A protein surface that mixes nonpolar strand residues, exposed backbone and several arginines poses a compound problem. A binder has to cover the nonpolar patch, replace the water it strips from the backbone with hydrogen bonds of its own, and accommodate the positive charge, all in one orientation. Here the surface belonged to a lipid/polyisoprenoid-binding YceI-like domain-containing protein from Bacteroidota, and the binder was an antibody Fv. All structures and binding outcomes below came from computation rather than experiment.

The target sequence was: MEQLRICLGILAWLVFGNTVSGQSHFIARDGMIHFKSDAPLELIEARSEHLSGVLQPESDGFAFSVDIRSFQGFNSPLQREHFNENYLESRRFPRATFTGKIIEDIDFSEPGSYEVRAKGQLEVHGVRQERIIKGRLDIGKDGIRISAAFSVLLEDHQISIPQIVYQKIAEEILVDLNINLRPLEAK

The starting Fv was: VH: EVQLVESGGGLVQPGGSLRLSCAASGFNLYFDDMNWVRQAPGKGLEWVGQIKSIADEGTTHYAESVKGRFTISRDDSKNSLYLQMNSLKTEDTAVYYCARESLMTSIPSEYWGQGTTVTVSS VL: DIVMTQTPLSLSVTPGQPASISCKSSQSLLKDGGYSLLNWVLQKPGQSPQRLIYEVSYRFSGVPDRFSGSGSGTDFTLKISRVEAEDVGVYYCMQDLSNITFGQGTKLEIK

Backbone model:
């Protein structure tokens, strides 16, 4: 039993090329995340090019983070100000995060396109919700490309919409993201 | 429970070198900003330097009083932060704290170690 | 470097009474978006420091609401509405607009 664990550990090191840090992680800080509020009287869209992420193949673990104040777009500067100050309270709750594990047992050494389920804690507006989010992993020689699309209910994150704007802000927010993770110290 | 543990302090003569370590448990350094802060005996707090999270490009910044003599580095595989102190002076005598701000929490949070003592004396 | 100047440097307060600490910076702490990068830090006796307030007036998790911050630009104030025995320690203002600097500290004691 001990000899088998030692052999597996050595093989994992050899397969991943053994970095000086002793880990084979994939990371990025320039991912794209976009959201859309599609309401009867107004469509609101914004995106950030600063989605950060890490994927740890040895544990199937992941973590993603975006600074709420990095979202750009909106229909006006005033709308962006209200998003930050009145709805997300981004000075009090600066980041949205998703941390968890991939459910499927993926061989990250095998190139290909994989549909996966990510189970984790989605924290928005200081409120954590357990989510299972479907995504696609495109594993190549230069890294891992991740894409996902999902929805967020404002009520689930205690984001209140005043009655005067019910027809301008949707309760269900559509989110999509793309991020290209590269090996940390693999090169 | 997040814990930060500093080590590597001790007595050293002026001109000497020491390497401080800050070991962490229960979290990942990829998303954390890390600071070194020192406190001379009977004095106030003085910031020494910072290493930004890898999410913020991992850049280092230093107080003018230590620039060129001190170097901050990290080893993510050991979940550890280091402060290399060269050309030490008597005014570097202090308790050295490492402090960590997580970028993985929506509500800001910060953790401090208990400190390690550096004494620079002939 | 931005110089941070605190007044008073020592404060003795009867429990249940308010306390107020002033901090002035040598230059404006305003960042894009019109908010100042001013923090308040407490070091209780025999303990490591802990940050209480960021961006002038926002409390860190677990900080009681009797602590409040105000000010803008170069002039800032920390107030404690009702001082309790657990509030003793040294209070520092701290700016993080550039390389971090601290004020001299204000020692709060109970009469």

Residues prefixed H: or L: belong to the antibody's heavy or light chain, and those without a prefix to the target. Numbering runs sequentially along each chain.

In the starting model, H:Y30, H:F31 and H:I54 covered a patch that included H25, I27, V54 and A63. CDR-H3 hydrogen-bonded to S65, R95 and G126 and laid H:M104 across the strands. The light chain faced R69, R91 and R92. This design was the initial running best, and each step was made on, and compared with, the running best of that moment.

The first step, H:L103W, lowered predicted affinity. This CDR-H3 leucine had used its backbone to hydrogen-bond with S65 and R95, and with tryptophan the complex could not be modelled reliably. Tryptophan offers the same backbone groups, so its bulk may have kept the loop from presenting them.

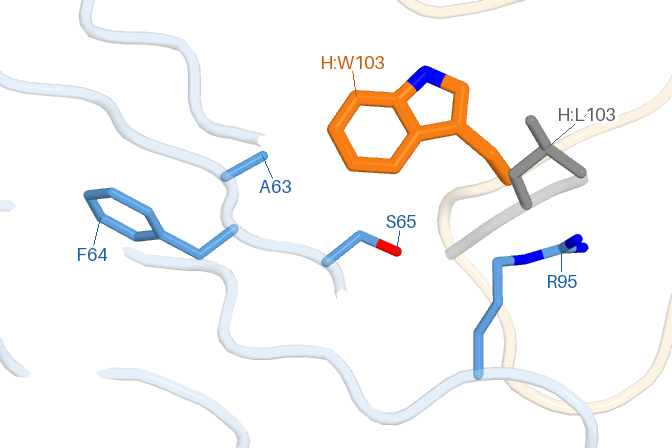
H:L103W is shown near A63, F64, S65 and R95, with the old side chain in gray, the new one in orange and target residues in blue. Dashes in these pictures mark polar contacts in a single prediction; the description keeps to bonds found in a majority of the models.

L:E55R, in CDR-L2, came out behind in the prediction. The glutamate had formed salt bridges with R69 and R91, whereas the variant had no dependable placement on the target. Reversing the charge probably turned attraction to these arginines into repulsion.

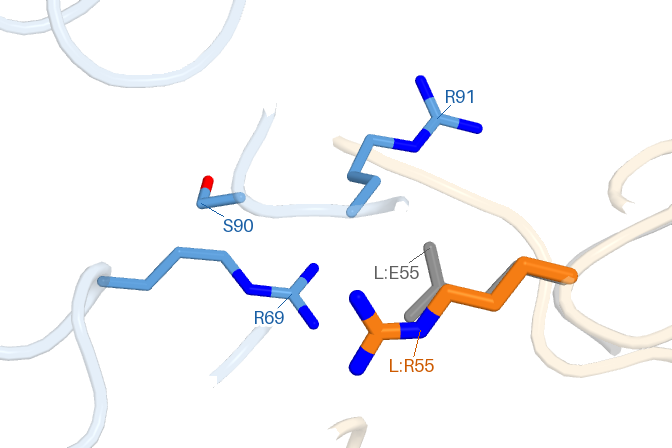
L:E55R is laid onto the earlier design's pose, beside R69, S90 and R91.

With L:Y35Q, predicted affinity fell. The CDR-L1 tyrosine had rested against R91, and the binding mode with glutamine was uncertain. An aromatic ring gives arginine a broad face to lie on, which a flexible amide presumably could not supply.

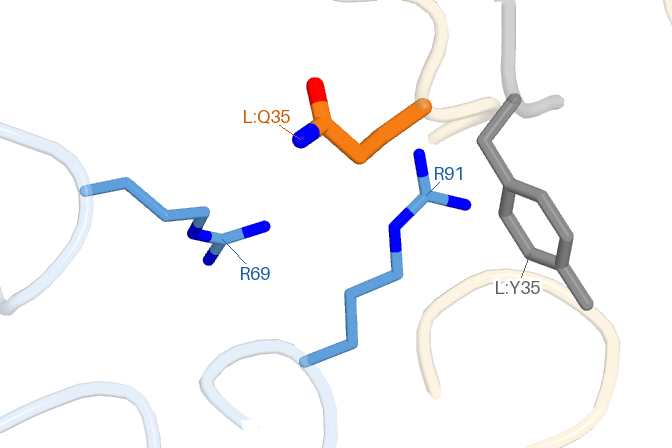
L:Y35Q is shown with R69 and R91.

The mutation L:Y58W put the design behind in the prediction. This CDR-L2 tyrosine had lain against R91 and R92, but the tryptophan variant yielded no trustworthy structure for comparison. Aromatic character alone was apparently not enough, and the ring's size or its hydroxyl may have mattered.

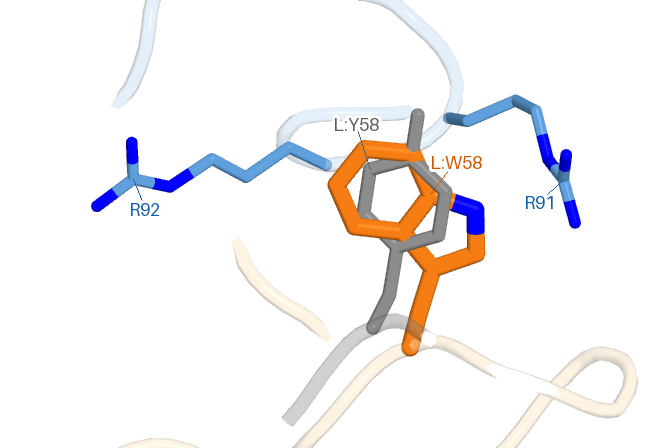
L:Y58W is shown beside R91 and R92.

H:F31L, in CDR-H1, raised predicted affinity and became the running best. Phenylalanine had touched S52, G53, V54 and A63; leucine kept only V54 and A63, and the Fv shifted on the target. H:Y30 gained a hydrogen bond to Q56, and H:I54 came against H25 and V54. In exchange, H:Y30 left L184, H:E57 left R29, and H:L103 lost its backbone hydrogen bond to S65. The smaller side chain may have let its neighbours settle more favorably, which illustrates why a mutation has to be read across the whole interface.

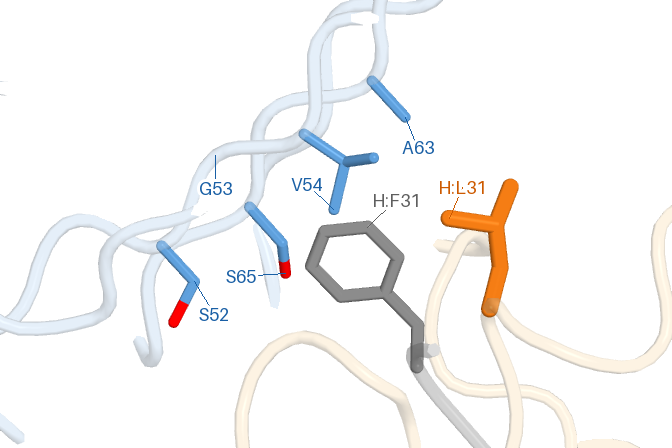
H:F31L is shown with S52, G53, V54, A63 and S65.

On this new background, H:I54L left predicted affinity essentially unchanged and was not kept. The CDR-H2 isoleucine had contacted H25, V54 and L184, while leucine reached only H25. The lost packing apparently contributed little, or was offset in ways the contacts did not reveal.

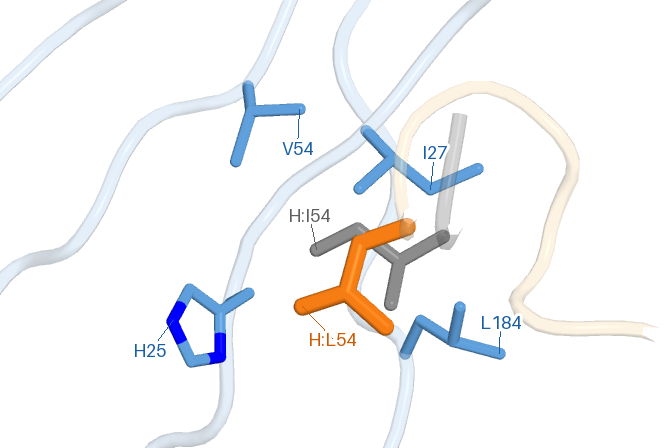
H:I54L is shown among H25, I27, V54 and L184.

H:L31I came out behind the running best in the prediction. Isoleucine retained A63 but lost V54. Although H:Y30 picked up packing against V54 and Q56, L:Y54 lost its hydrogen bond to the R91 backbone. Since leucine outranked both phenylalanine and its own isomer, shape seemed to count here as well as size. Isoleucine branches closer to the backbone and may have fitted the patch less well.

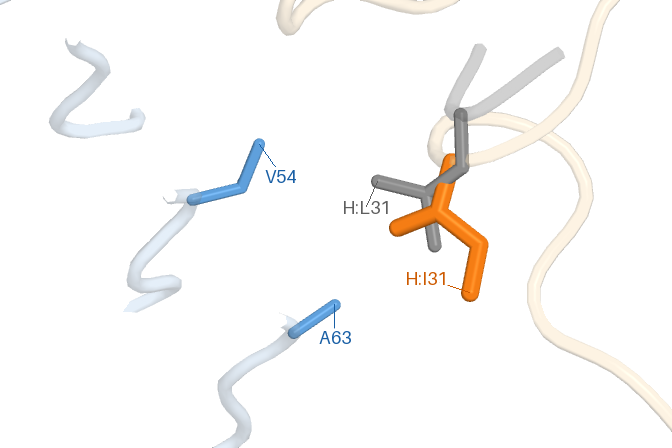
H:L31I is shown next to V54 and A63.

Predicted affinity fell sharply with H:Y30N. Tyrosine had packed against H25 and hydrogen-bonded to both H25 and Q56, and without it no convincing complex emerged. Asparagine can also form hydrogen bonds, but it probably lacked both the reach and the flat surface needed here.

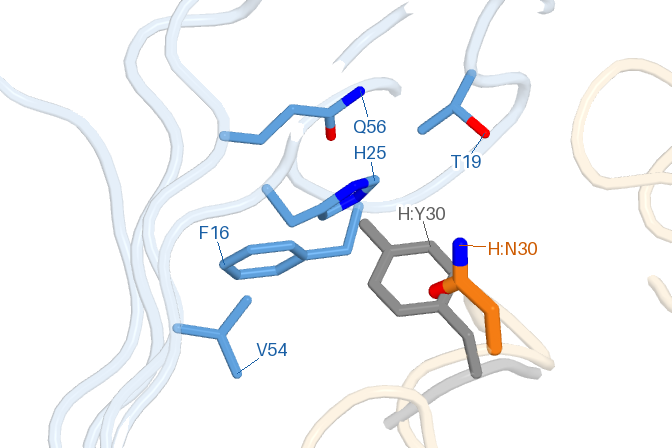
H:Y30N is shown with target residues including H25, V54 and Q56.

The next step, H:D56G in CDR-H2, reduced predicted affinity. Aspartate and glycine each only grazed R29, so the contacts did not explain the result. A loss of longer-range attraction to the arginine, or a looser loop, could have been responsible.

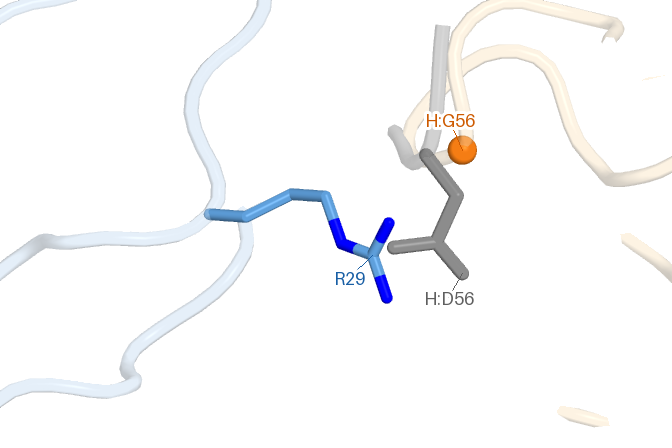
H:D56G is shown near R29.

H:A55W finished about level with the running best in the prediction and was set aside. Alanine had only brushed I27, R29 and V54. Tryptophan packed against all of them, reached S52 and G53, and made a backbone hydrogen bond to R29. Elsewhere, however, H:Y30 lost its bond to Q56, H:L31 lost V54, and L:Y54 lost its bond to the R91 backbone. The local gains seem to have been cancelled by these losses.

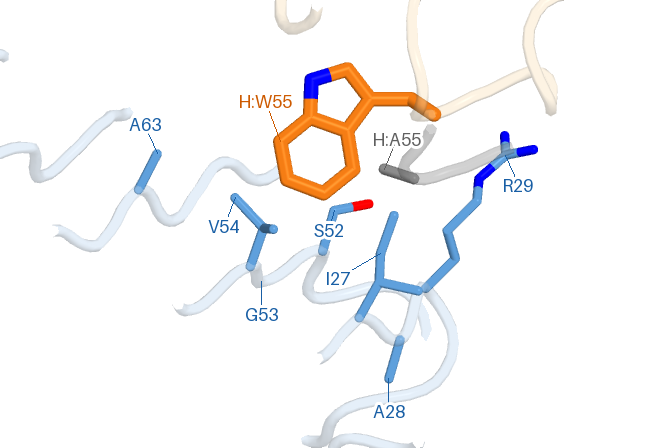
H:A55W is shown with target residues including I27, R29, S52, G53 and V54.

With H:L103I, the design fell behind in the prediction. Both residues made the same backbone hydrogen bond to R95, leaving no visible cause in the contacts. Taken with the earlier tryptophan result, this suggested that leucine helped to maintain the shape of CDR-H3.

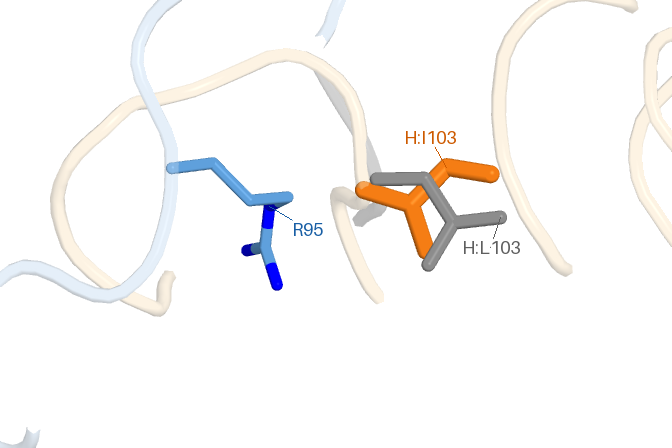
H:L103I is shown beside R95.

H:M104T caused a large fall in predicted affinity. Methionine had stretched across A63, S65, T97 and T99, and the threonine variant could not be placed with confidence. A long, flexible, nonpolar side chain can mould itself to a floor of small strand residues, whereas short, branched threonine probably left that surface uncovered.

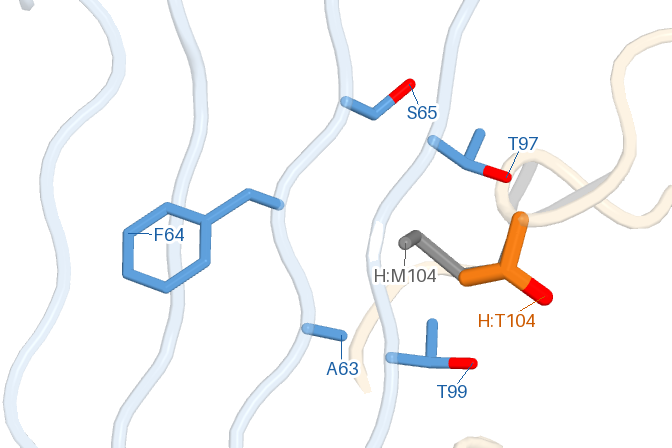
H:M104T is shown with A63, F64, S65, T97 and T99.

H:S106H came out far behind in the prediction. Serine had hydrogen-bonded to the backbone of R95 and G126, while packing against E123 and bonding to it through its own backbone. Histidine gave no reliable binding geometry. A hydroxyl held so close to the target's main chain likely occupied a space too tight for a ring.

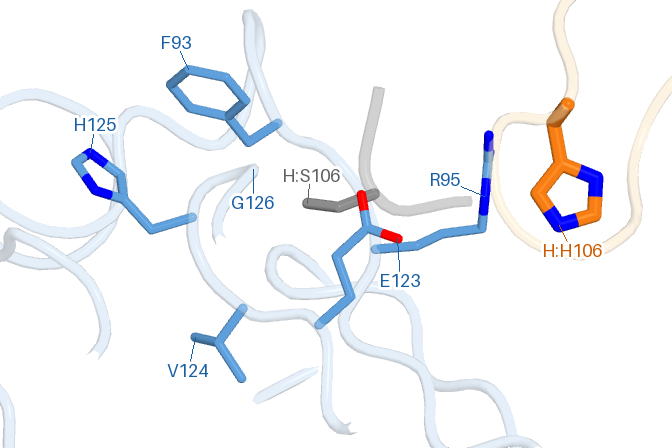
H:S106H is laid onto the earlier design's pose, near F93, R95, E123 and G126.

Predicted affinity rose with L:G34E, which joined H:F31L in the running best. The CDR-L1 glycine had made no consistent contact, and glutamate made only a glancing one with R80. So slight a touch hardly explained the gain by itself, but opposite charges attract at a distance, and an added carboxylate plausibly suited this arginine-rich side of the site.

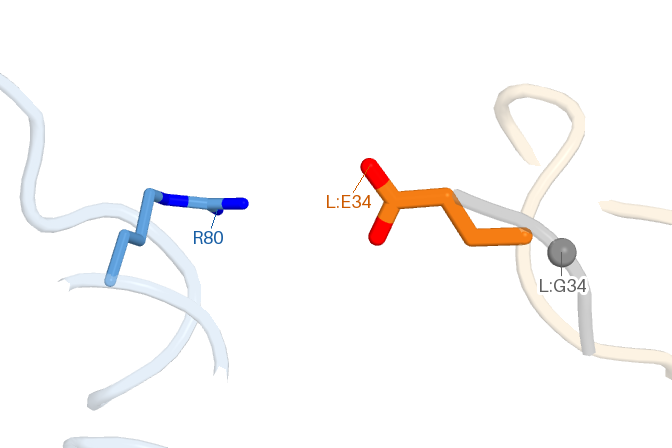
L:G34E is shown near R80.

H:S106Y sent predicted affinity steeply down. Serine had still been engaging R95, E123 and G126, and the tyrosine variant found no well-defined position on the target. Tyrosine retains a hydroxyl but carries it at the far end of a ring. As with histidine, lack of room was the likely cause.

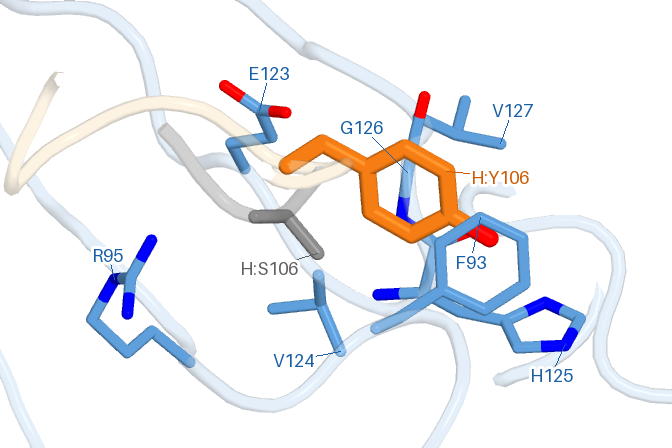
H:S106Y is overlaid on the earlier design's pose, with F93, R95 and the stretch from E123 to V127.

H:S102A came out far ahead in the prediction and was carried into the running best. Alanine preserved the backbone hydrogen bond that serine had made to R95. Further along CDR-H3, H:T105 gained a hydrogen bond to E123, while H:M104 lost a backbone hydrogen bond to T97. This exchange did not obviously account for so large an effect. Removing the hydroxyl may have spared a poorly satisfied polar group from burial, or favored the bound shape of the loop.

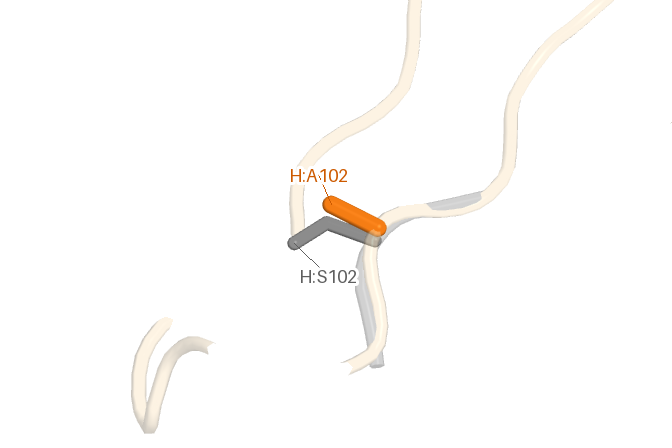
H:S102A is shown with no target residue close enough to be drawn.

H:T105S made no appreciable difference to predicted affinity, so threonine stayed. Serine kept the backbone hydrogen bond to R95 but lost the bond to E123. That loss cost little, which cautioned against crediting the E123 bond with the gain in the preceding step.

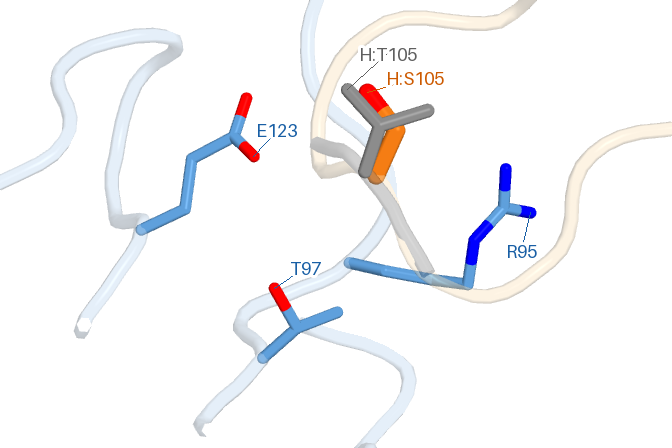
H:T105S is shown with R95, T97 and E123.

The best design overall was H:F31L/H:S102A/L:G34E, with the sequence: VH: EVQLVESGGGLVQPGGSLRLSCAASGFNLYLDDMNWVRQAPGKGLEWVGQIKSIADEGTTHYAESVKGRFTISRDDSKNSLYLQMNSLKTEDTAVYYCAREALMTSIPSEYWGQGTTVTVSS VL: DIVMTQTPLSLSVTPGQPASISCKSSQSLLKDGEYSLLNWVLQKPGQSPQRLIYEVSYRFSGVPDRFSGSGSGTDFTLKISRVEAEDVGVYYCMQDLSNITFGQGTKLEIK

Its predicted affinity was far above that of the start, and its interface was modelled with confidence. In this model L:E34 formed a salt bridge with R80, and H:D56 formed another with R29. Both pairs had been only marginally in contact in earlier models, so they lent tentative support to the electrostatic readings of those steps.

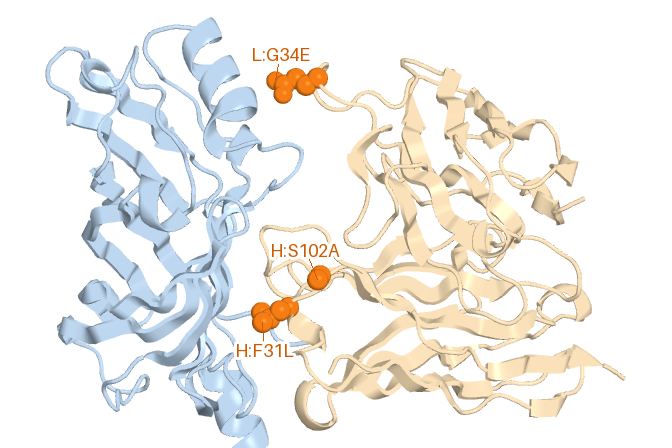
The whole final complex is shown with the target in pale blue, the binder in pale orange and the side chains of H:F31L/H:S102A/L:G34E as orange spheres.

For this target, the predictions favored a CDR-H3 that bonded to R95 through its backbone, with alanine at H:102, leucine at H:103, a long nonpolar methionine at H:104 and a small serine at H:106. Over the patch around H25, V54 and A63, they favored tyrosine at H:30 for packing and hydrogen bonding, and leucine rather than phenylalanine or isoleucine at H:31. Opposite the arginines, they favored acidic side chains at L:34, L:55 and H:56, together with tyrosines at L:35 and L:58. H:54, H:55 and H:105 tolerated the replacements tried, without predicted benefit. The changes most disfavored were a ring at H:106 and a short polar side chain at H:30 or H:104; the predictions also argued against a positive charge at L:55 and tryptophan at H:103 or L:58.